Design review of a minibinder against a DUF3168 domain-containing protein

An isoleucine on a loop marks the binding site of this target, a DUF3168 domain-containing protein. Beside the loop lie strands rich in aromatic side chains, and several acidic residues dot the site. The binder is a helical miniprotein of 69 residues. Nothing here was measured experimentally: every structure and every effect on binding is a computational prediction.

Target sequence: MSIYLDNNRKWHTAQWVRSQLLACEELQELVGDKIYPVIAPEETAGDYIIVYRSAYGRDRDKSGDTHSEAYVTVLCFSDDYDGSIELVKLVDAVLDGGRNDEVGKTMGWCETRATLDESEEGYSDGKFFQSLTFEIS

Starting binder sequence: MEELIEKLKKRFSEEEVEEFIDFLAQIEEYNPGKEFSIKHIVKIYAFKLSKKKRELMIEALEEYLEENQ

A model of the two together, with the target as the first chain:
């Protein structure tokens, strides 16, 4: 097992995901620079995105091995449903539909791949949301 | 925050409570020196959870807020 590389990637996978999203011009047109690590400022207005590392991806993989897998969750928020759909379609296209090896290589993450594991949508506290969880390998 | 965590322990497994504590650690790691209200933290974290678990999390938050106004 390549423990040191896998462990380092686990702690930095959310940074990689966030960097991929920040490189997308279409997302910048919708949310600007409001792609936040872990939590958004309390007064954030309009549409925004949050990216954070999921702690227990092993519970989703029932293979029983000690191999750990990193999972990253992307939350997309909008004041209307269609806005939330617009955001999530772009996030999915950036992450699951392709790879940005140039940004990954710049951050030392060669051949990093994101695969969509789960998705959910809803409405709470005045915001429509779309939640995507990716397995990072 | 300790009082909220005690209410979570009544509703969630030890592993699930540790996931929430790890989320708090991530907040500090990526947002050093910034303060967020407990209500905001819990609402953001709840979006990660299944519908049933989200309801349990919000229930705990509401009980906490009622006791700590």
């Amino acid at each position: 097992m390549s423990i040191y590389l896998d462990n380092n990637r686990k702690w930095h996978t959310a940074q990689w995901v966030r960097s991929q999203l920040l490189a997308c011009e279409e997302l910048q047109e919708l949310v600007g620079d409001k792609i936040y690590p872990v939590i958004a400022p309390e007064e954030t207005a309009g549409d925004y995105i949050i990216v954070y590392r999921s702690a227990y991806g092993r519970d989703r993989d029932k293979s029983g091995d000690t191999h750990s897998e990193a999972y990253v969750t992307v939350l997309c928020f909008s004041d209307d449903y269609d806005g939330s759909i617009e955001l999530v379609k772009l996030v999915d296209a950036v992450l699951d539909g392709g790879r940005n090896d140039e940004v990954g290589k710049t951050m030392g993450w060669c051949e990093t791949r994101a695969t969509l594991d789960e998705s959910e949508e809803g409405y709470s506290d005045g915001k429509f949301f779309q939640s995507l969880t990716f397995e990072i390998s | 925050m300790e009082e909220l965590i005690e209410k979570l322990k009544k509703r969630f497994s030890e592993e699930e409570v540790e996931e929430f504590i790890d989320f708090l650690a991530q907040i500090e790691e990526y947002n050093p020196g910034k303060e967020f209200s407990i209500k905001h933290i819990v609402k953001i974290y709840a979006f990660k959870l299944s519908k049933k678990k989200r309801e349990l999390m919000i229930e705990a938050l509401e009980e906490y807020l009622e006791e700590n106004q």

That isoleucine is target I39, and at the start binder I27, F36, H40 and I44 gather around it. The binder's second helix runs past target P37 and V38, its third reaches across the strands, and its fourth supplies R54 for a salt bridge with target E120. Each variant is made by mutating the incumbent, the best binder so far.

The first variant combines F47→Y and K48→R in the third helix. Binder F47 rests on target L75, F77, S124 and F129, and binder K48 on target Y52. For this variant, predicted binding improves greatly, and it becomes the incumbent. Y47 gives up target L75 but adds a hydrogen bond to the target S124 backbone, while R48 still lies on target Y52. The added hydroxyl may anchor the ring, though this pairing cannot credit either mutation alone.

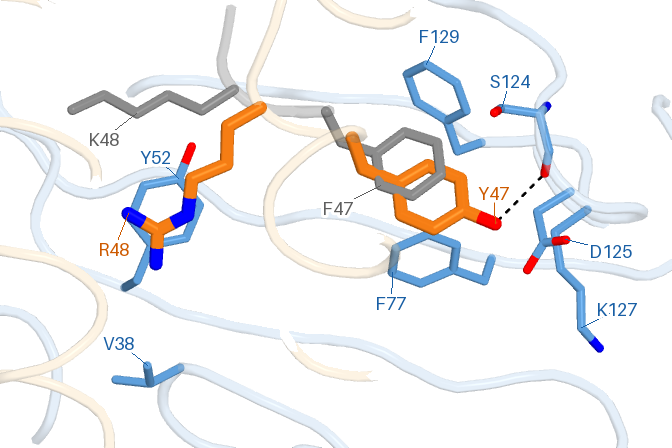
F47→Y and K48→R near target Y52, F77, S124 and F129, with old side chains gray, new ones orange and target residues blue. Throughout, dashed lines are the polar contacts of just the one model drawn; the text follows the consensus of the predictions, so the two can differ.

Y30→E replaces a second-helix ring that lies against target P37 and V38. Introduce it and what you get is no real shift in predicted binding, so the incumbent stays. Glutamate touches the same residues, which suggests that this contact does not depend on an aromatic ring.

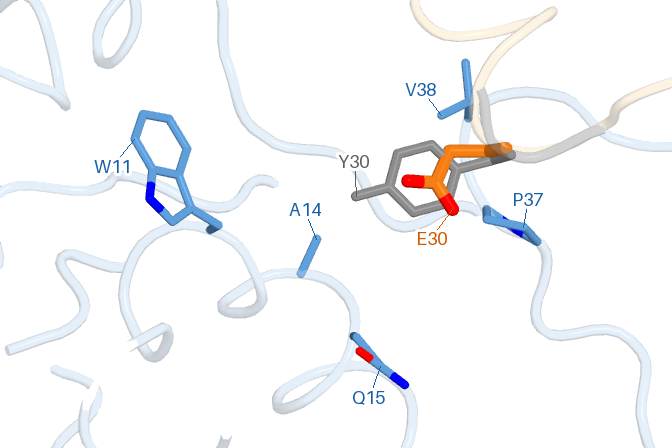
Y30→E beside target W11, P37 and V38.

I44→Q puts an amide where a third-helix isoleucine contacts target I39 and I50. The mutant is expected to bind more avidly than the incumbent and takes its place. Glutamine stays against target I39 and hydrogen bonds to the target's A40 backbone and Y48. Binder R48 also gains a hydrogen bond to the target V38 backbone. This greasy-looking spot apparently rewards a side chain that satisfies the polar groups around it.

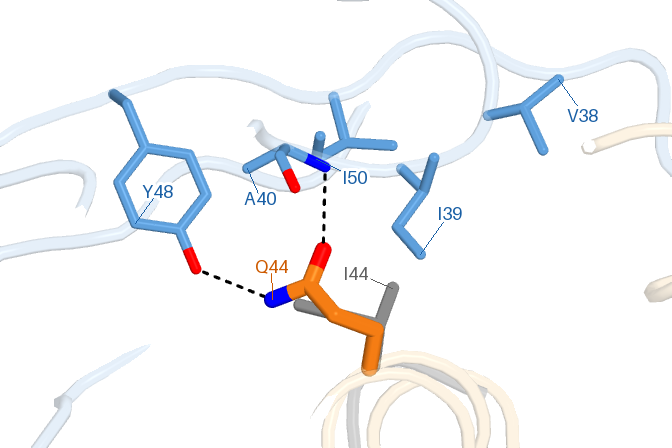
I44→Q among target V38, I39, A40, Y48 and I50.

K43→E reverses the charge of a third-helix lysine that leans on target D125 and forms a salt bridge with it. In this model, the mutation appears to leave the binder worse at binding, and K43 is kept. The glutamate sits close to the target aspartate, so repulsion probably replaces attraction.

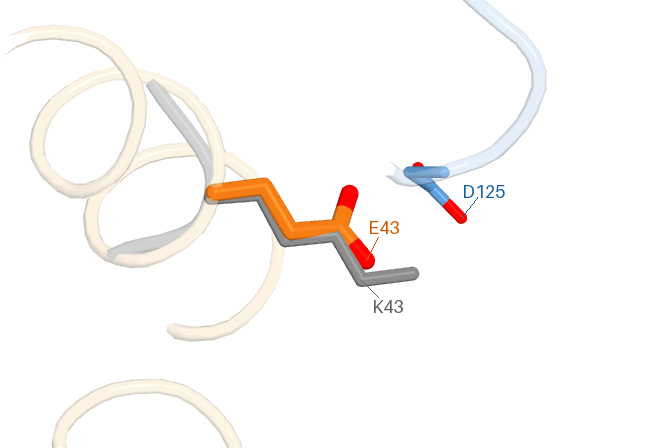
K43→E opposite target D125.

R48→K restores the original lysine where arginine now rests on target Y52 and bonds to the target V38 backbone. In this variant, the computed interaction is greatly weakened, so R48 stays. Lysine retains the packing but loses the hydrogen bond, and renewed contacts from binder D22 and Q26 to target R53 do not compensate. Positive charge alone seems unable to stand in for the longer reach of the guanidinium group.

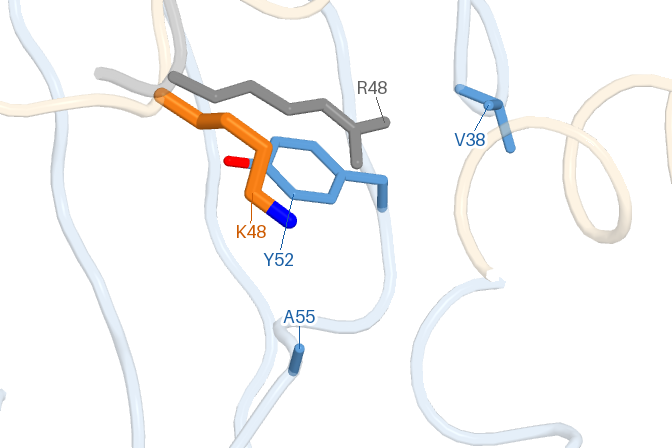
R48→K near target V38, Y52 and A55.

Q44→M removes the amide from a side chain that touches target I39 and bonds to the target's A40 backbone and Y48. For this variant, modelled binding deteriorates, and the incumbent stands. Methionine contacts target I39 and I50, as the starting isoleucine did, but makes no hydrogen bonds, and binder R48 loses its bond to target V38. The glutamine may therefore help position the arginine.

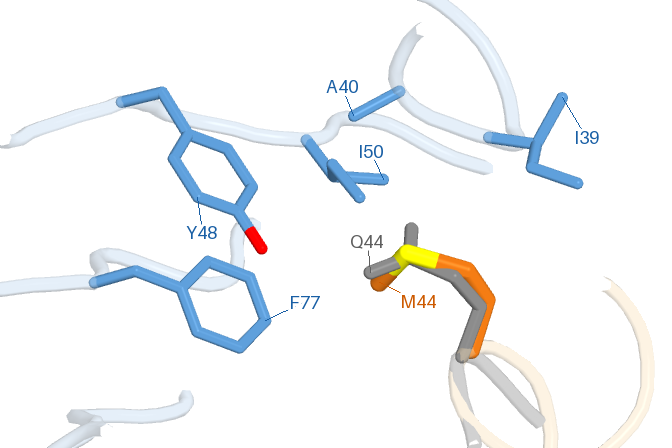
Q44→M among target I39, A40, Y48 and I50.

R48→V puts a short, branched residue in place of the arginine spanning target V38 and Y52. Introduce it and the prediction is a steep decline in binding, so it is dropped. Valine still meets target Y52 but cannot bond to the loop backbone, and is probably too small to offer much in exchange. Added contacts, from binder Q26 to target R53 and binder Y47 to target L75, do not rescue it.

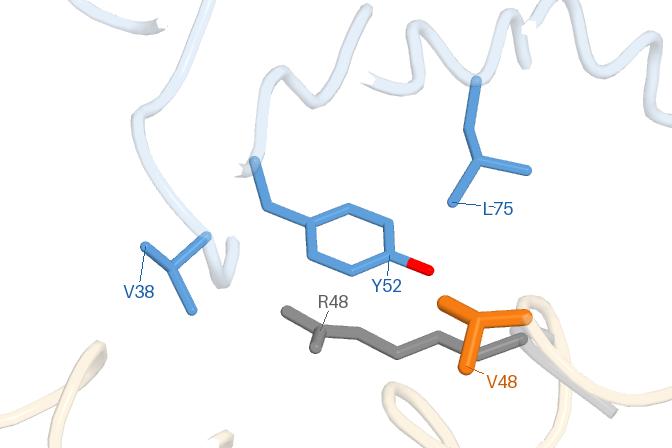
R48→V near target V38, Y52 and L75.

R48→E and R54→P come together, replacing the arginine at target V38 and Y52 and the fourth-helix arginine, which in the incumbent lies on target F129. The mutant is expected to bind far less avidly and is set aside. The binder shifts: E48 only grazes target Y52 and L75, P54 finds no lasting contact, and Q44 loses its hydrogen bonds. Charge reversal, a proline straining its helix, or both could be responsible.

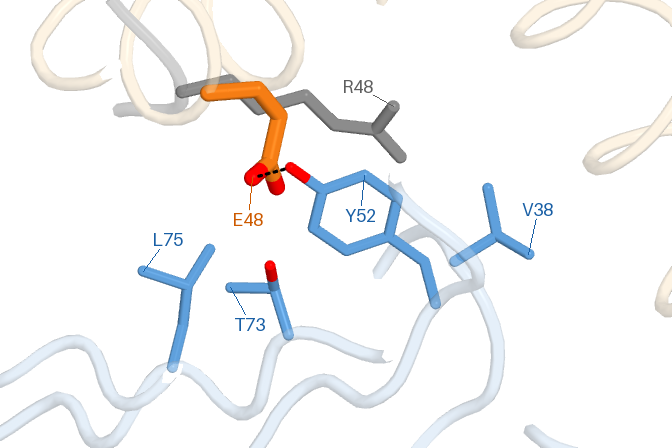
R48→E near target V38, Y52, T73 and L75.

R48→W tries a bulky ring in place of the arginine that contacts target V38 and Y52. In this model, it appears to leave the binder much worse at binding, and it is not kept. Tryptophan spreads over target Y52, T73 and L75, but the bond to target V38 disappears, as does that from binder Q44 to target Y48. The rigid indole may gain its packing at the expense of the neighbouring polar contacts.

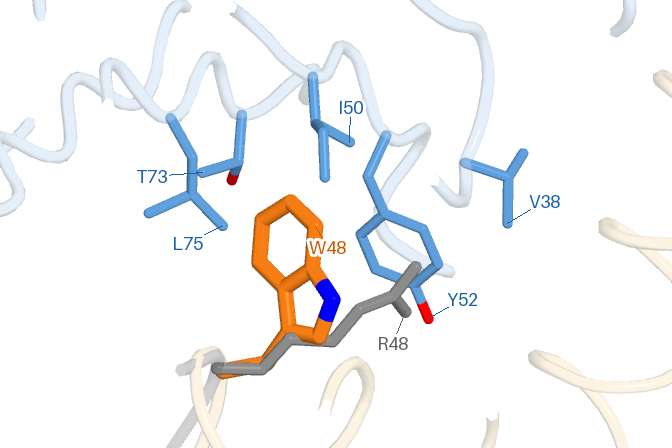
R48→W near target V38, Y52, T73 and L75.

F23→I and Q44→Y alter a second-helix contact with target V38 and the glutamine that engages target I39, A40 and Y48. In this variant, the predicted interaction is greatly weakened, and neither mutation is kept. Binder I23 hardly reaches target V38, while binder Y44 lies on target I39 and I50 and bonds to target Y48 but not A40. The binder moves, and its Y47 and R48 lose their bonds to the target S124 and V38 backbones. Crowding by the tyrosine is plausible, though the smaller residue at 23 may contribute.

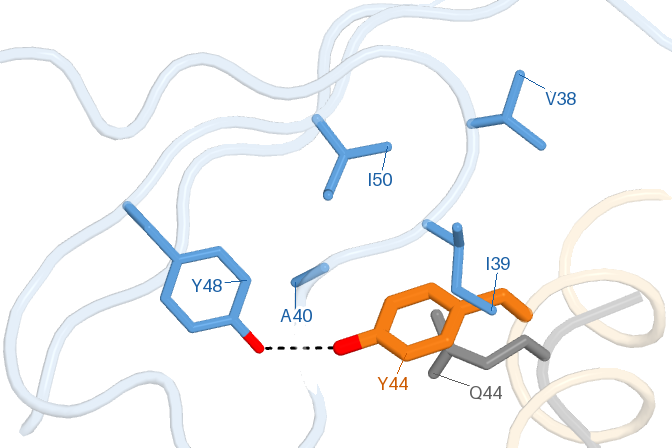
Q44→Y near target I39, A40, Y48 and I50, with the old binder laid onto the new pose.

K43→R and Q44→M change the partner of target D125 and the glutamine bonded to target A40 and Y48. For this variant, computed binding deteriorates sharply, leaving the incumbent in place. Binder R43 preserves the salt bridge, but M44 touches only target I39, and binder R48 lets go of target V38. The lost hydrogen bonds likely matter, though the contacts do not clearly explain why the drop exceeds that of Q44→M alone.

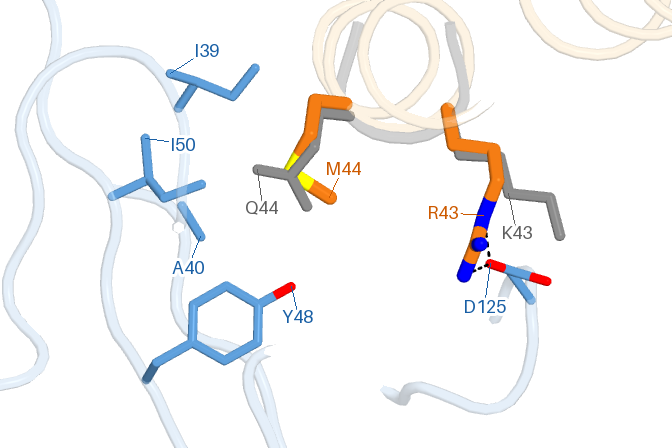
K43→R and Q44→M near target I39, A40, Y48 and D125.

R54→E reverses the charge of the arginine lying on target F129. Introduce it and what you get is a large decline in predicted binding, so R54 stays. The variant cannot be placed reliably on the target, leaving its contacts unknown. Repulsion from target E120, the arginine's partner in the starting design, is a reasonable guess.

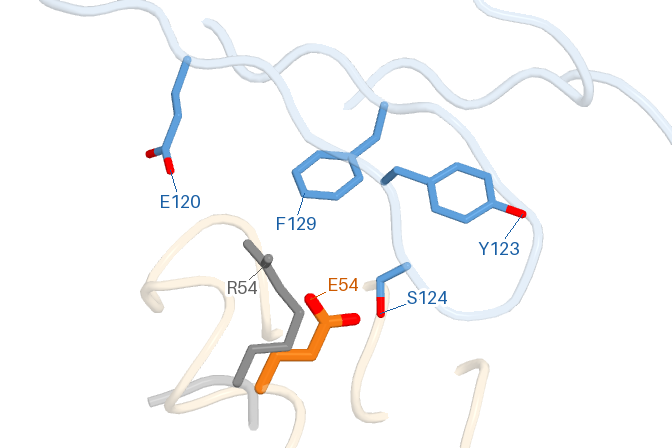
R54→E near target E120, S124 and F129, with the variant laid onto the earlier design's pose.

Q44→R brings length and charge to the position that meets target I39, A40 and Y48. The mutant is predicted to bind far less avidly than the incumbent and is discarded. No dependable binding arrangement emerges. Possibly a spot suited to a neutral amide cannot house a large cation that must shed water to enter.

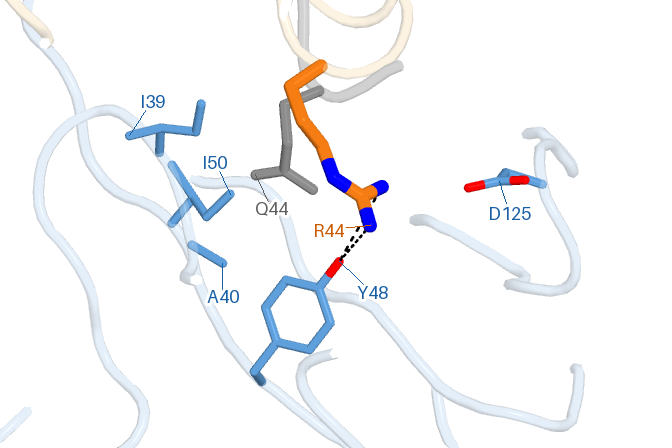
Q44→R near target I39, A40, Y48 and I50.

Q26→L and R54→K replace a second-helix glutamine against target V38 and the arginine against target F129. In this model, the pair appears to leave the binder much worse at binding, and the incumbent holds. Leucine keeps the contact with target V38, whereas lysine leaves target F129 and hydrogen bonds to target S124. Arginine's flat end may suit the aromatic ring better, but a cost from the leucine cannot be excluded.

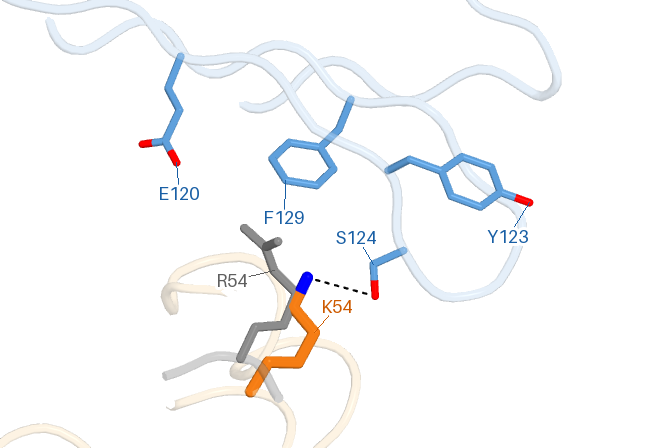
R54→K near target E120, Y123, S124 and F129.

S37→K and R48→L change a loop serine, which bonds to target E42 through both backbone and side chain, and the arginine at target V38 and Y52. In this variant, the predicted interaction is roughly preserved, and the incumbent is retained. Binder K37 keeps the backbone bond and lies along target E42. Binder L48 covers target Y52, T73 and L75, and binder F23 and Q26 close in on target Y52. Tryptophan makes similar contacts, but here binder Q44 keeps its hydrogen bonds. Well-fitted packing may thus replace the arginine's bond, or the lysine beside an acid may offset a loss.

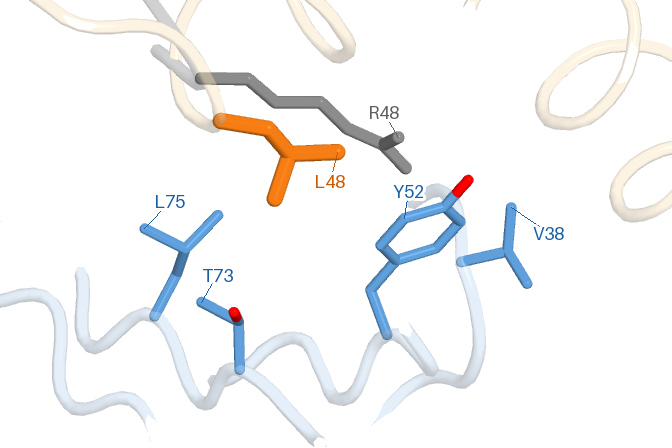
R48→L near target V38, Y52, T73 and L75.

Y47→M removes the ring that sits on target F77, S124 and F129 and bonds to the S124 backbone. For this variant, modelled binding deteriorates severely, so Y47 stays. Methionine reaches the same residues without the hydrogen bond. Simply occupying this patch seems insufficient, pointing to the hydroxyl, the flat ring or both.

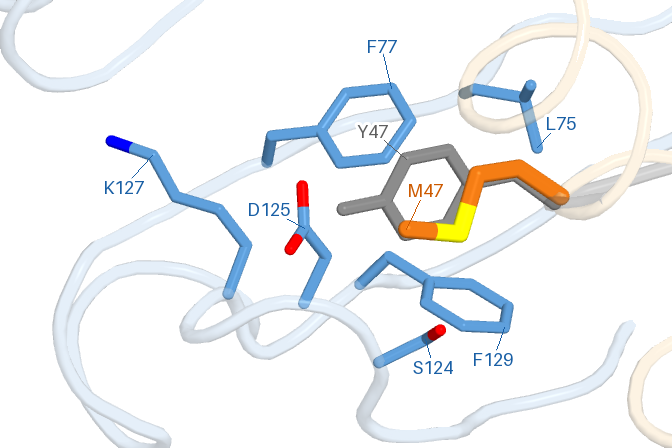
Y47→M among target F77, S124 and F129.

S37→D and Q44→K place charges at the serine bonded to target E42 and the glutamine bonded to target A40 and Y48. Introduce both and predicted binding falls steeply, so neither is carried forward. The binder's placement is too uncertain to read contacts from. An acid facing target E42 and a partly buried lysine are each plausible liabilities.

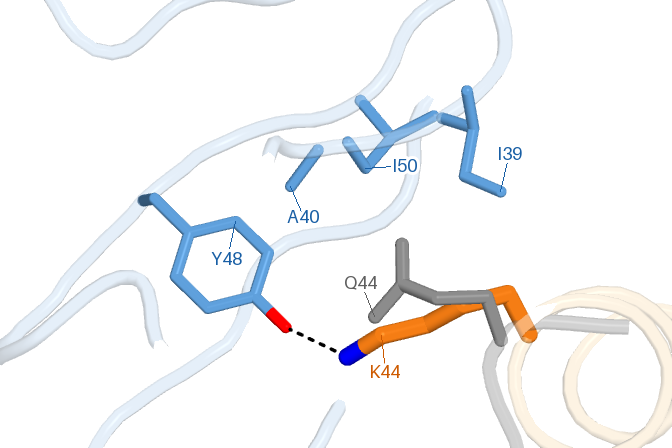
Q44→K near target I39, A40, Y48 and I50.

H40→R and Y47→F both affect backbone bonds from the third helix. The histidine touches target I39 and E42 and bonds to target A40, while the tyrosine bonds to target S124. The mutant is expected to bind far less avidly, and the incumbent remains. Both new residues keep the packing but lose those bonds. Binder Q44 also loses its bond to target Y48, and binder R48 its bond to target V38. This suggests that packing alone is not enough here, though the cost cannot be divided between the mutations.

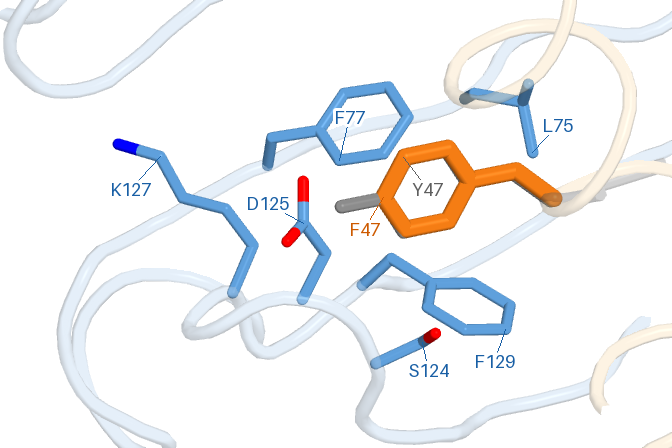
Y47→F among target F77, S124 and F129.

N31→Y enlarges a residue in the loop after the second helix that only brushes target I39. In this model, it appears to leave the binder better at binding, and the variant becomes the incumbent. Tyrosine lies against target P37 and I39 and hydrogen bonds to their backbone, and binder F23 now reaches target I39 too. The gain likely comes from a ring that covers the target loop while also engaging its exposed polar groups.

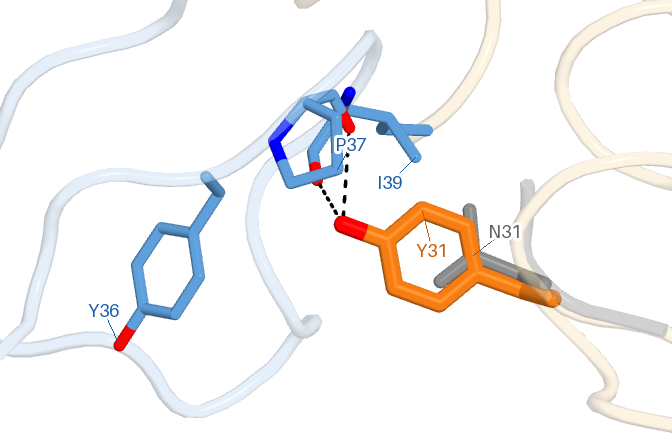
N31→Y beside target Y36, P37 and I39.

This last variant is the best overall. It carries N31→Y, I44→Q, F47→Y and K48→R, and is predicted to bind far better than the start, with a confidently modelled interface.

Final binder sequence: MEELIEKLKKRFSEEEVEEFIDFLAQIEEYYPGKEFSIKHIVKQYAYRLSKKKRELMIEALEEYLEENQ

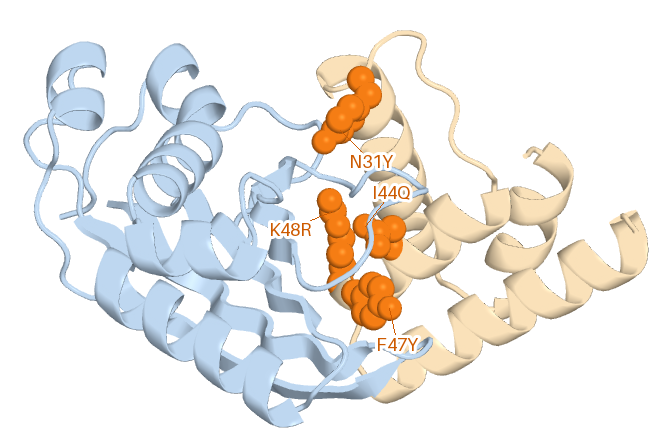
The whole final complex, with the target pale blue, the binder pale orange and the side chains that differ from the start as orange spheres.

The predictions favor a binder that surrounds target I39 with packing and hydrogen bonds to the backbone on either side of it. Binder F23, I27 and F36 supply nonpolar cover, while Y31, H40, Q44 and R48 combine packing with backbone bonds. Position 44 does best with a neutral amide. Position 48 favors arginine over lysine, valine or tryptophan, and leucine holds level in its only test, alongside S37→K. On the strands, the predictions favor tyrosine at 47, against target F77 and F129 and bonded to target S124, and arginine at 54, against target F129 and paired with target E120. Binder K43 suits target D125, binder S37 holds target E42, and position 30 tolerates glutamate.

The same predictions argue against acids at binder positions 43 and 54, against purely nonpolar, bulky or positively charged residues at 44, and against giving up the tyrosine at 47. The side chains they favor most pack against the target and hydrogen bond to its backbone without disturbing the bonds of their neighbours.